# Substitutions in a minibinder against a DUF5594 protein

The target was a DUF5594 domain-containing protein from Burkholderiaceae.

Target sequence: MNANDWQKFEDEFAIRIAERIGGLYHAQQVTVDVVRHESGHPSRVRIGAKSREGDTGFPYLLNVHLTWRERAIKELLANPDNFDAYLESLPGKMQRWMQERPIDFGSRTQREPLERLYLDHFDV

Starting binder: SREFIKAIFKQMSYSELDSLALELMELYEENEDNGNDEEADFIDKIIDIIIEVMEEKYYGRRQ

Here is the predicted structure of the unmutated complex.
């Protein structure tokens, strides 16, 4: 994809995903934002929340990057007709994704613990 | 073979596989930009296998 396509995804679609997810968790002081494309690093949605325990081994409740495959983004840009339905599916998807988090993520002392979810489609 | 490649990736950690996937995504973009469509398609298929192994490795209670 060229720079204009990445920017279109970021500005017209990823921002709406971030807003929808942010609305689900606004009471938990969760930060949800768009991370823009750089060479080899696709545009993605980042979900972050601080740990409340103060334990040196677990600084975050969440540090998740939702990362769609480039082919999925191309498909969305070519045919965005179902994107509103995709946005409405996000609450159920978030519930499932949070239940399936890797166990090792929460048990490690890391400066920037990262959990990446690779997503193949914008489907319901 | 796909199964041989998968067996190699199963020996790697989730974190190592994620780093490799990002490196291959960069290589994919480079080949796409240069019009090397067959090379890009091959790299994309390798990334698919890495993601499959990552899912099996850390979510491994399904399918």
């Amino acid at each position: 994809m060229n720079a204009n396509d990445w920017q279109k995804f970021e500005d017209e679609f990823a921002i709406r995903i971030a807003e929808r997810i942010g609305g689900l968790y606004h009471a938990q002081q969760v930060t949800v934002d768009v991370v823009r494309h750089e060479s080899g690093h696709p545009s993605r949605v980042r979900i972050g929340a601080k740990s409340r325990e103060g334990d040196t081994g677990f600084p975050y409740l969440l540090n998740v990057h939702l990362t769609w495959r480039e082919r999925a983004i191309k498909e969305l840009l070519a045919n965005p007709d179902n994107f509103d339905a995709y946005l409405e599916s996000l609450p159920g998807k978030m519930q499932r994704w949070m239940q399936e988090r890797p166990i090792d993520f929460g048990s490690r002392t890391q400066r920037e613990p990262l959990e990446r979810l690779y997503l193949d489609h914008f489907d319901v | 073979s796909r199964e041989f490649i998968k067996a190699i990736f199963k020996q790697m950690s989730y974190s190592e596989l994620d780093s490799l996937a990002l490196e291959l995504m960069e290589l994919y973009e480079e080949n796409e930009d240069n019009g090397n469509d067959e090379e890009a398609d091959f790299i994309d298929k390798i990334i698919d296998i890495i993601i499959e192994v990552m899912e099996e490795k850390y979510y491994g209670r399904r399918q």

All structures and binding outcomes here were computed, and none was measured.

## Round 1: E26Y/E32M/D44K

In binder helix 2, E26 packed against target G40, while E32 bonded to target K74 and the M1 backbone. In helix 3, D44 formed salt bridges with target R69 and R71. The variant ranked far worse than the start and had no reliable pose. Lysine facing two arginines was a plausible cause, though untested alone.

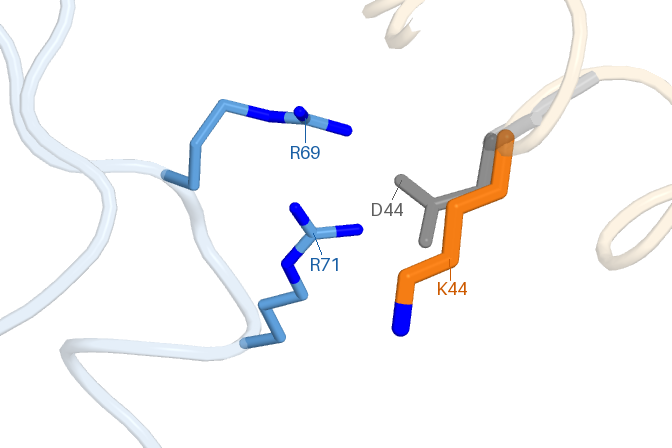
D44K overlaid on the earlier pose near target R69 and R71, with the old side chain gray, the new one orange and target residues blue. Only one of the repeated predictions is pictured each time, with dashes for its possible hydrogen bonds; the text follows the consensus of the predictions, so the two can differ.

## Round 2: E26P/D48N/Y58E

Binder E26 touched target G40. In helix 3, D48 paired with target R69 and R71, and Y58 rested on target P102. The calculation disfavored the combination and could not place it confidently. A proline within a helix, a lost charge or a lost ring could each have contributed.

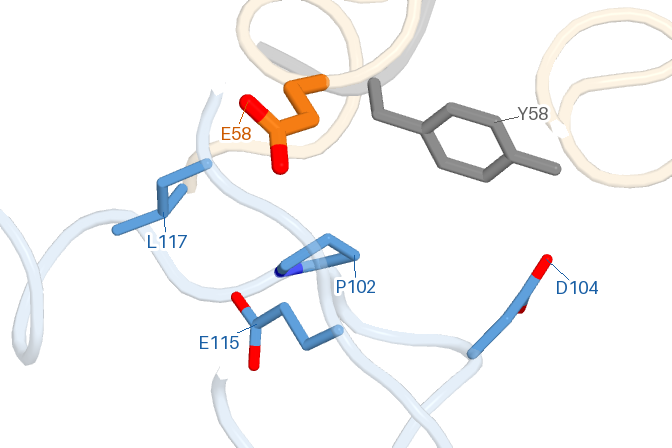
Y58E overlaid on the earlier pose near target P102, E115 and L117.

## Round 3: S15Y/E55K

Binder S15, in helix 2, had no steady target contact, and E55, in helix 3, grazed target Y118. The pair scored above the start and was carried forward. Y15 packed against and hydrogen-bonded to target Q110, while K55 remained peripheral. The tyrosine's reach may have helped, but neither substitution was tested alone.

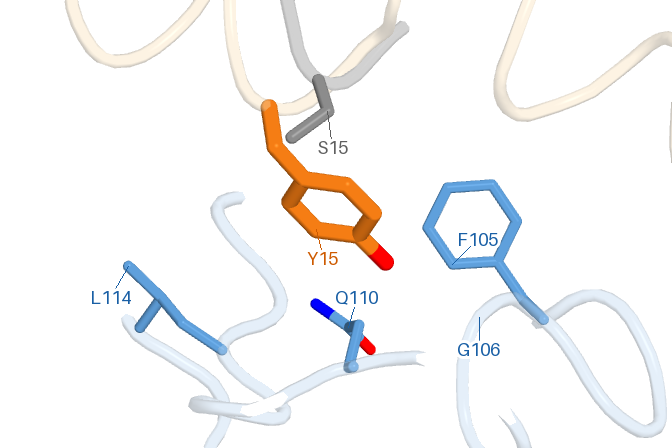
S15Y near target F105, Q110 and L114.

## Round 4: E29S/D44S

Binder E29, in helix 2, hydrogen-bonded to target H37 near the like-charged E70, and D44 bridged the target arginines. This variant ranked worse than the best design so far. S29 bonded to target E70 and S44 to R69, but the salt bridges vanished, as did some packing by binder M25 and E26. Short, neutral serines apparently made poor replacements.

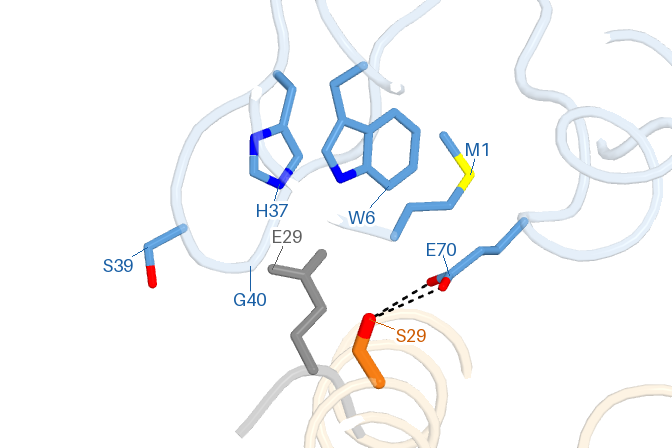
E29S near target H37, G40 and E70.

## Round 5: E32Y

Binder E32 formed a salt bridge with target K74 and a hydrogen bond to the M1 backbone, close to E70. Tyrosine was predicted to bind far more weakly. It only packed against target K74, and binder M25 lost target G40. Trading polar bonds for a bulky ring probably hurt in this setting.

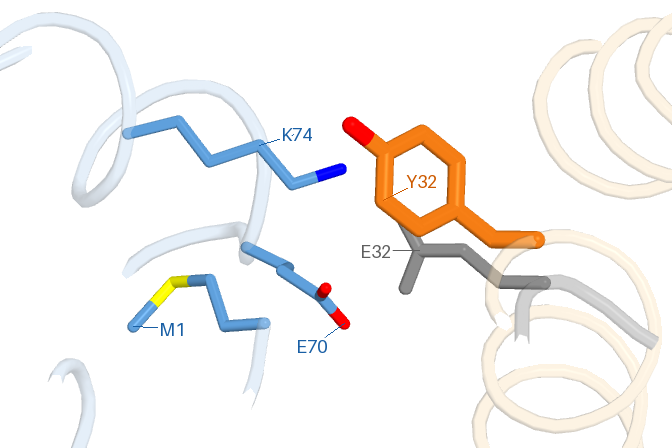
E32Y near target M1, E70 and K74.

## Round 6: D48S

Binder D48 paired with target R69 and R71. The predicted effect of serine was negative. S48 merely brushed R69, suggesting that the arginines needed a negative charge here.

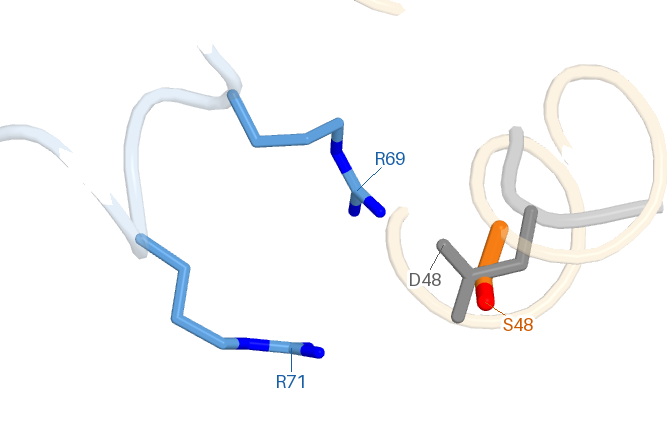
D48S near target R69 and R71.

## Round 7: D18N

Binder D18, in helix 2, packed and formed a salt bridge with target R116, and hydrogen-bonded to Y118. The substitution scored far below the best design so far, leaving no dependable pose. Asparagine is nearly the size of aspartate, so the lost charge was the likely cause.

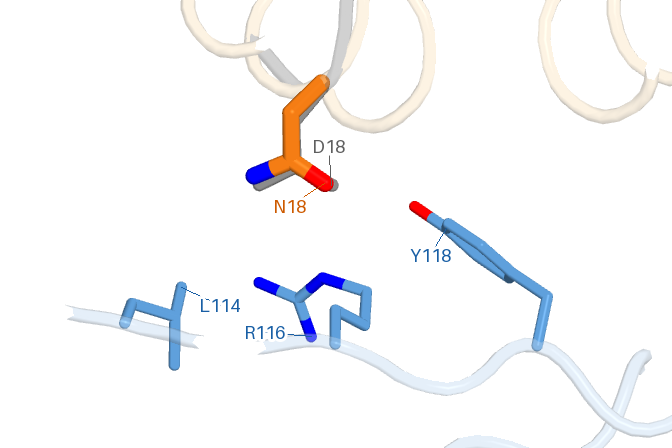
D18N overlaid on the earlier pose near target R116 and Y118.

## Round 8: A21S/Y58F

Binder A21, in helix 2, lightly touched target Y118, while Y58 packed against target R101, P102, F105 and L117. The pair ranked worse. S21 bonded to target Y118 as binder D18 lost that bond, and F58 shifted onto target E115 and L117. Binder Y15 and Y59 gained packing on target E112 and W97, respectively, which apparently did not offset the rearrangement.

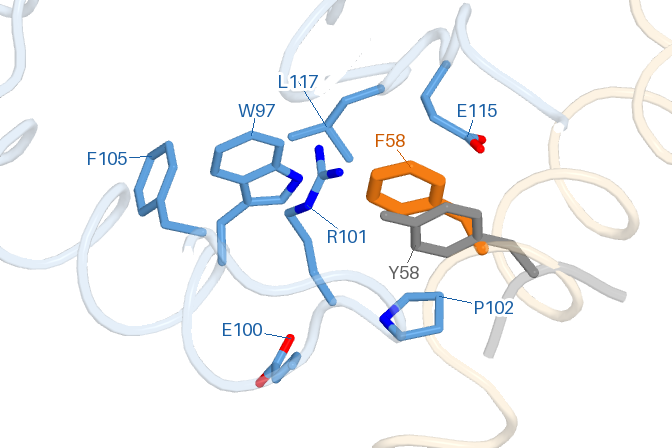
Y58F near target P102, F105, E115 and L117.

## Round 9: E29Q/I51Y/R61F

Binder E29 bonded to target H37, I51 in helix 3 packed against target R69 and Y118, and R61 in a loop skimmed target P102. The calculation strongly disfavored the variant, and its pose was uncertain. Crowding at position 51 or the lost charge at 29 might have been responsible.

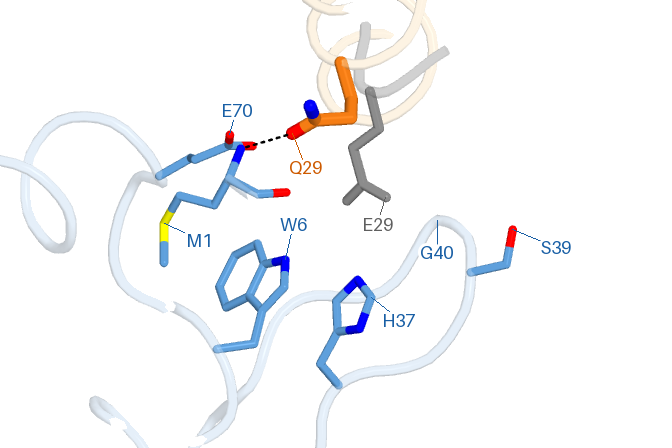
E29Q near target H37, G40 and E70.

## Round 10: D44E

Binder D44 formed salt bridges with target R69 and R71. Glutamate was predicted to bind more tightly and was kept. E44 paired only with R71, so the contacts did not explain the gain. Its greater reach or stronger helix preference may have helped.

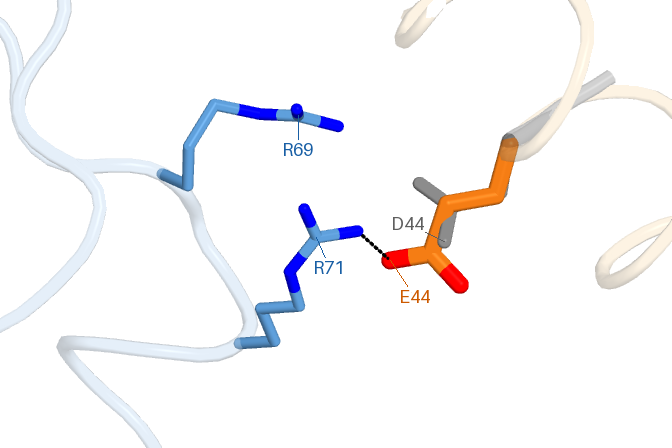
D44E near target R69 and R71.

## Round 11: E26K

Binder E26 hydrogen-bonded to target S39 and packed against S39 and G40. Lysine ranked about the same and was not adopted. K26 retained only the packing on G40, suggesting that neither the hydrogen bond nor the charge mattered much.

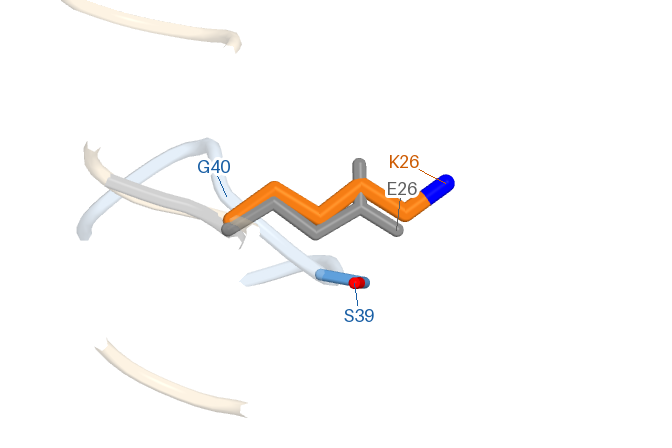
E26K near target S39 and G40.

## Round 12: Y28W/E29L/D48F

Binder Y28, in helix 2, grazed target E70 and K74. E29 bonded to target H37 and the G40 backbone, and D48 bridged the target arginines. The variant ranked far worse, with no trustworthy pose. Replacing two bonded acids with hydrophobic side chains probably left their partners unsatisfied.

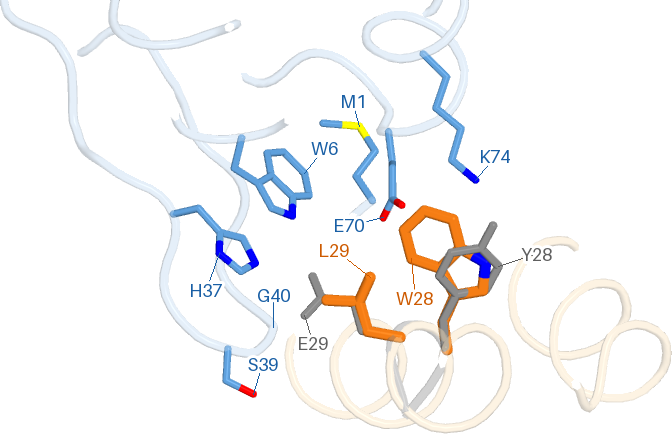
E29L and Y28W overlaid on the earlier pose near target H37, G40, E70 and K74.

## Round 13: M25L

Binder M25, in helix 2, packed against target G40, P42 and Y118. The predicted effect was strongly negative. L25 no longer reached Y118, and binder E26 lost its bond to target S39. The shorter, branched leucine seemed unable to span the surface that methionine covered.

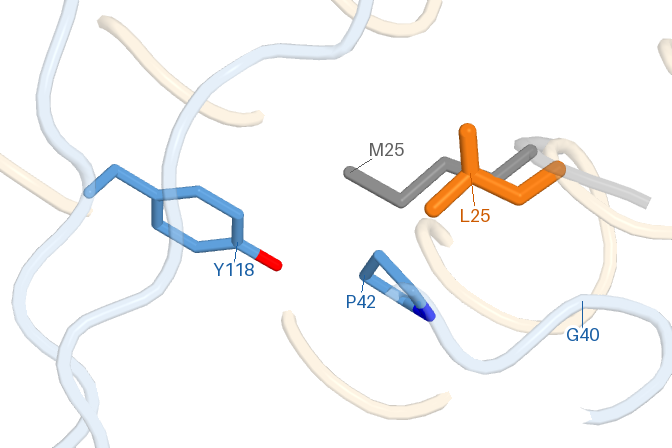
M25L near target G40, P42 and Y118.

## Round 14: E29Q/I47E

Binder E29 bonded to target H37 and G40, while I47, in helix 3, barely reached target R69. The pair scored far below the best design so far. Q29 bonded to the target M1 backbone instead, E47 gained no salt bridge, and binder M25 lost target G40. Losing the H37 bond was a likely cost, although position 29 was never changed alone.

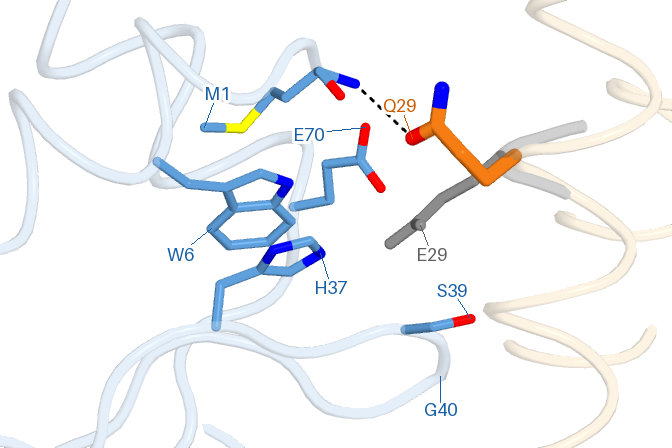
E29Q near target M1, H37 and G40.

## Round 15: Y28K

Binder Y28 made only glancing contact with target E70 and K74. Lysine was favored by the calculation and carried forward. K28 formed a salt bridge with target E70, and binder E29 no longer sat close to that acid. Binder E44 also gained a bridge to target R69. Better charge pairing probably outweighed small contact losses at binder M25 and E26.

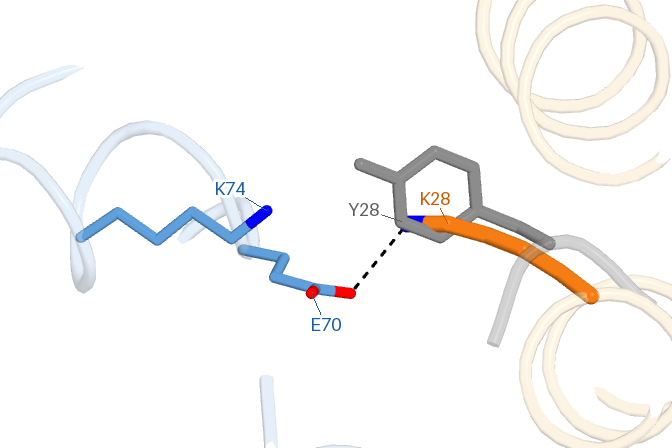
Y28K near target E70 and K74.

## Round 16: E26K/E30K/E32R

In binder helix 2, E26 contacted target S39 and H41, and E30 had no steady partner. E32, now without its earlier bonds, lay near target E70. The combination ranked better and was kept. K26 packed against target S39, while K30 and R32 made no lasting contacts. Reduced repulsion from target E70 may have helped, but no single substitution could be credited, and E26K alone had earlier been neutral.

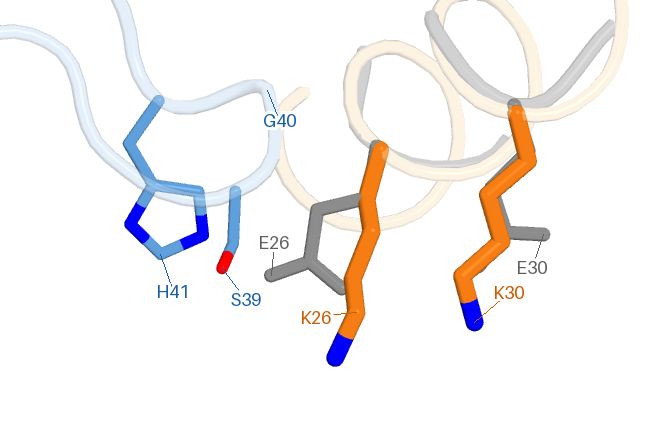
E26K and E30K near target S39, G40 and H41.

## The resulting design

The best design overall carried S15Y/E26K/Y28K/E30K/E32R/D44E/E55K. It ranked far better than the start, with a confidently predicted interface.

Final binder: SREFIKAIFKQMSYYELDSLALELMKLKEKNRDNGNDEEADFIEKIIDIIIEVMKEKYYGRRQ

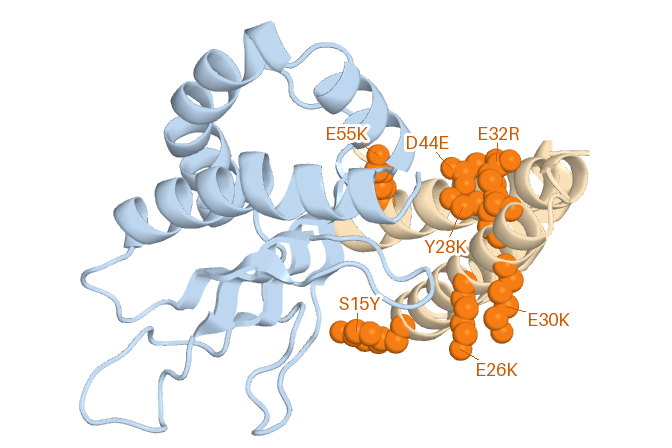
The final complex, with the target pale blue, the binder pale orange and the changed side chains as orange spheres.

## What the predictions favored

The calculations favored acids facing the target's arginines: binder D18 against R116, and binder E44 and D48 against R69 and R71. Near target E70, they favored lysine at binder position 28. Every variant that replaced binder E29, the partner of target H37 and G40, ranked worse, though each carried other substitutions.

The modelled packing centered on target Y118, which was covered by binder M25, I51, M54 and K55, with K55 also pairing with target D120. The long, flexible methionine at 25 was strongly preferred to leucine. Binder Y14 and L22 contacted target R116, while binder Y58 packed against target P102, F105 and L117 and hydrogen-bonded to W97 and E115, a role suited to a ring with a hydroxyl.

Binder position 26 tolerated either charge, and 30 and 32 accepted basic residues in the final combination. The predictions argued against neutralizing the acids that faced arginines, shortening M25, or putting tyrosine at 32 in place of a bonded glutamate.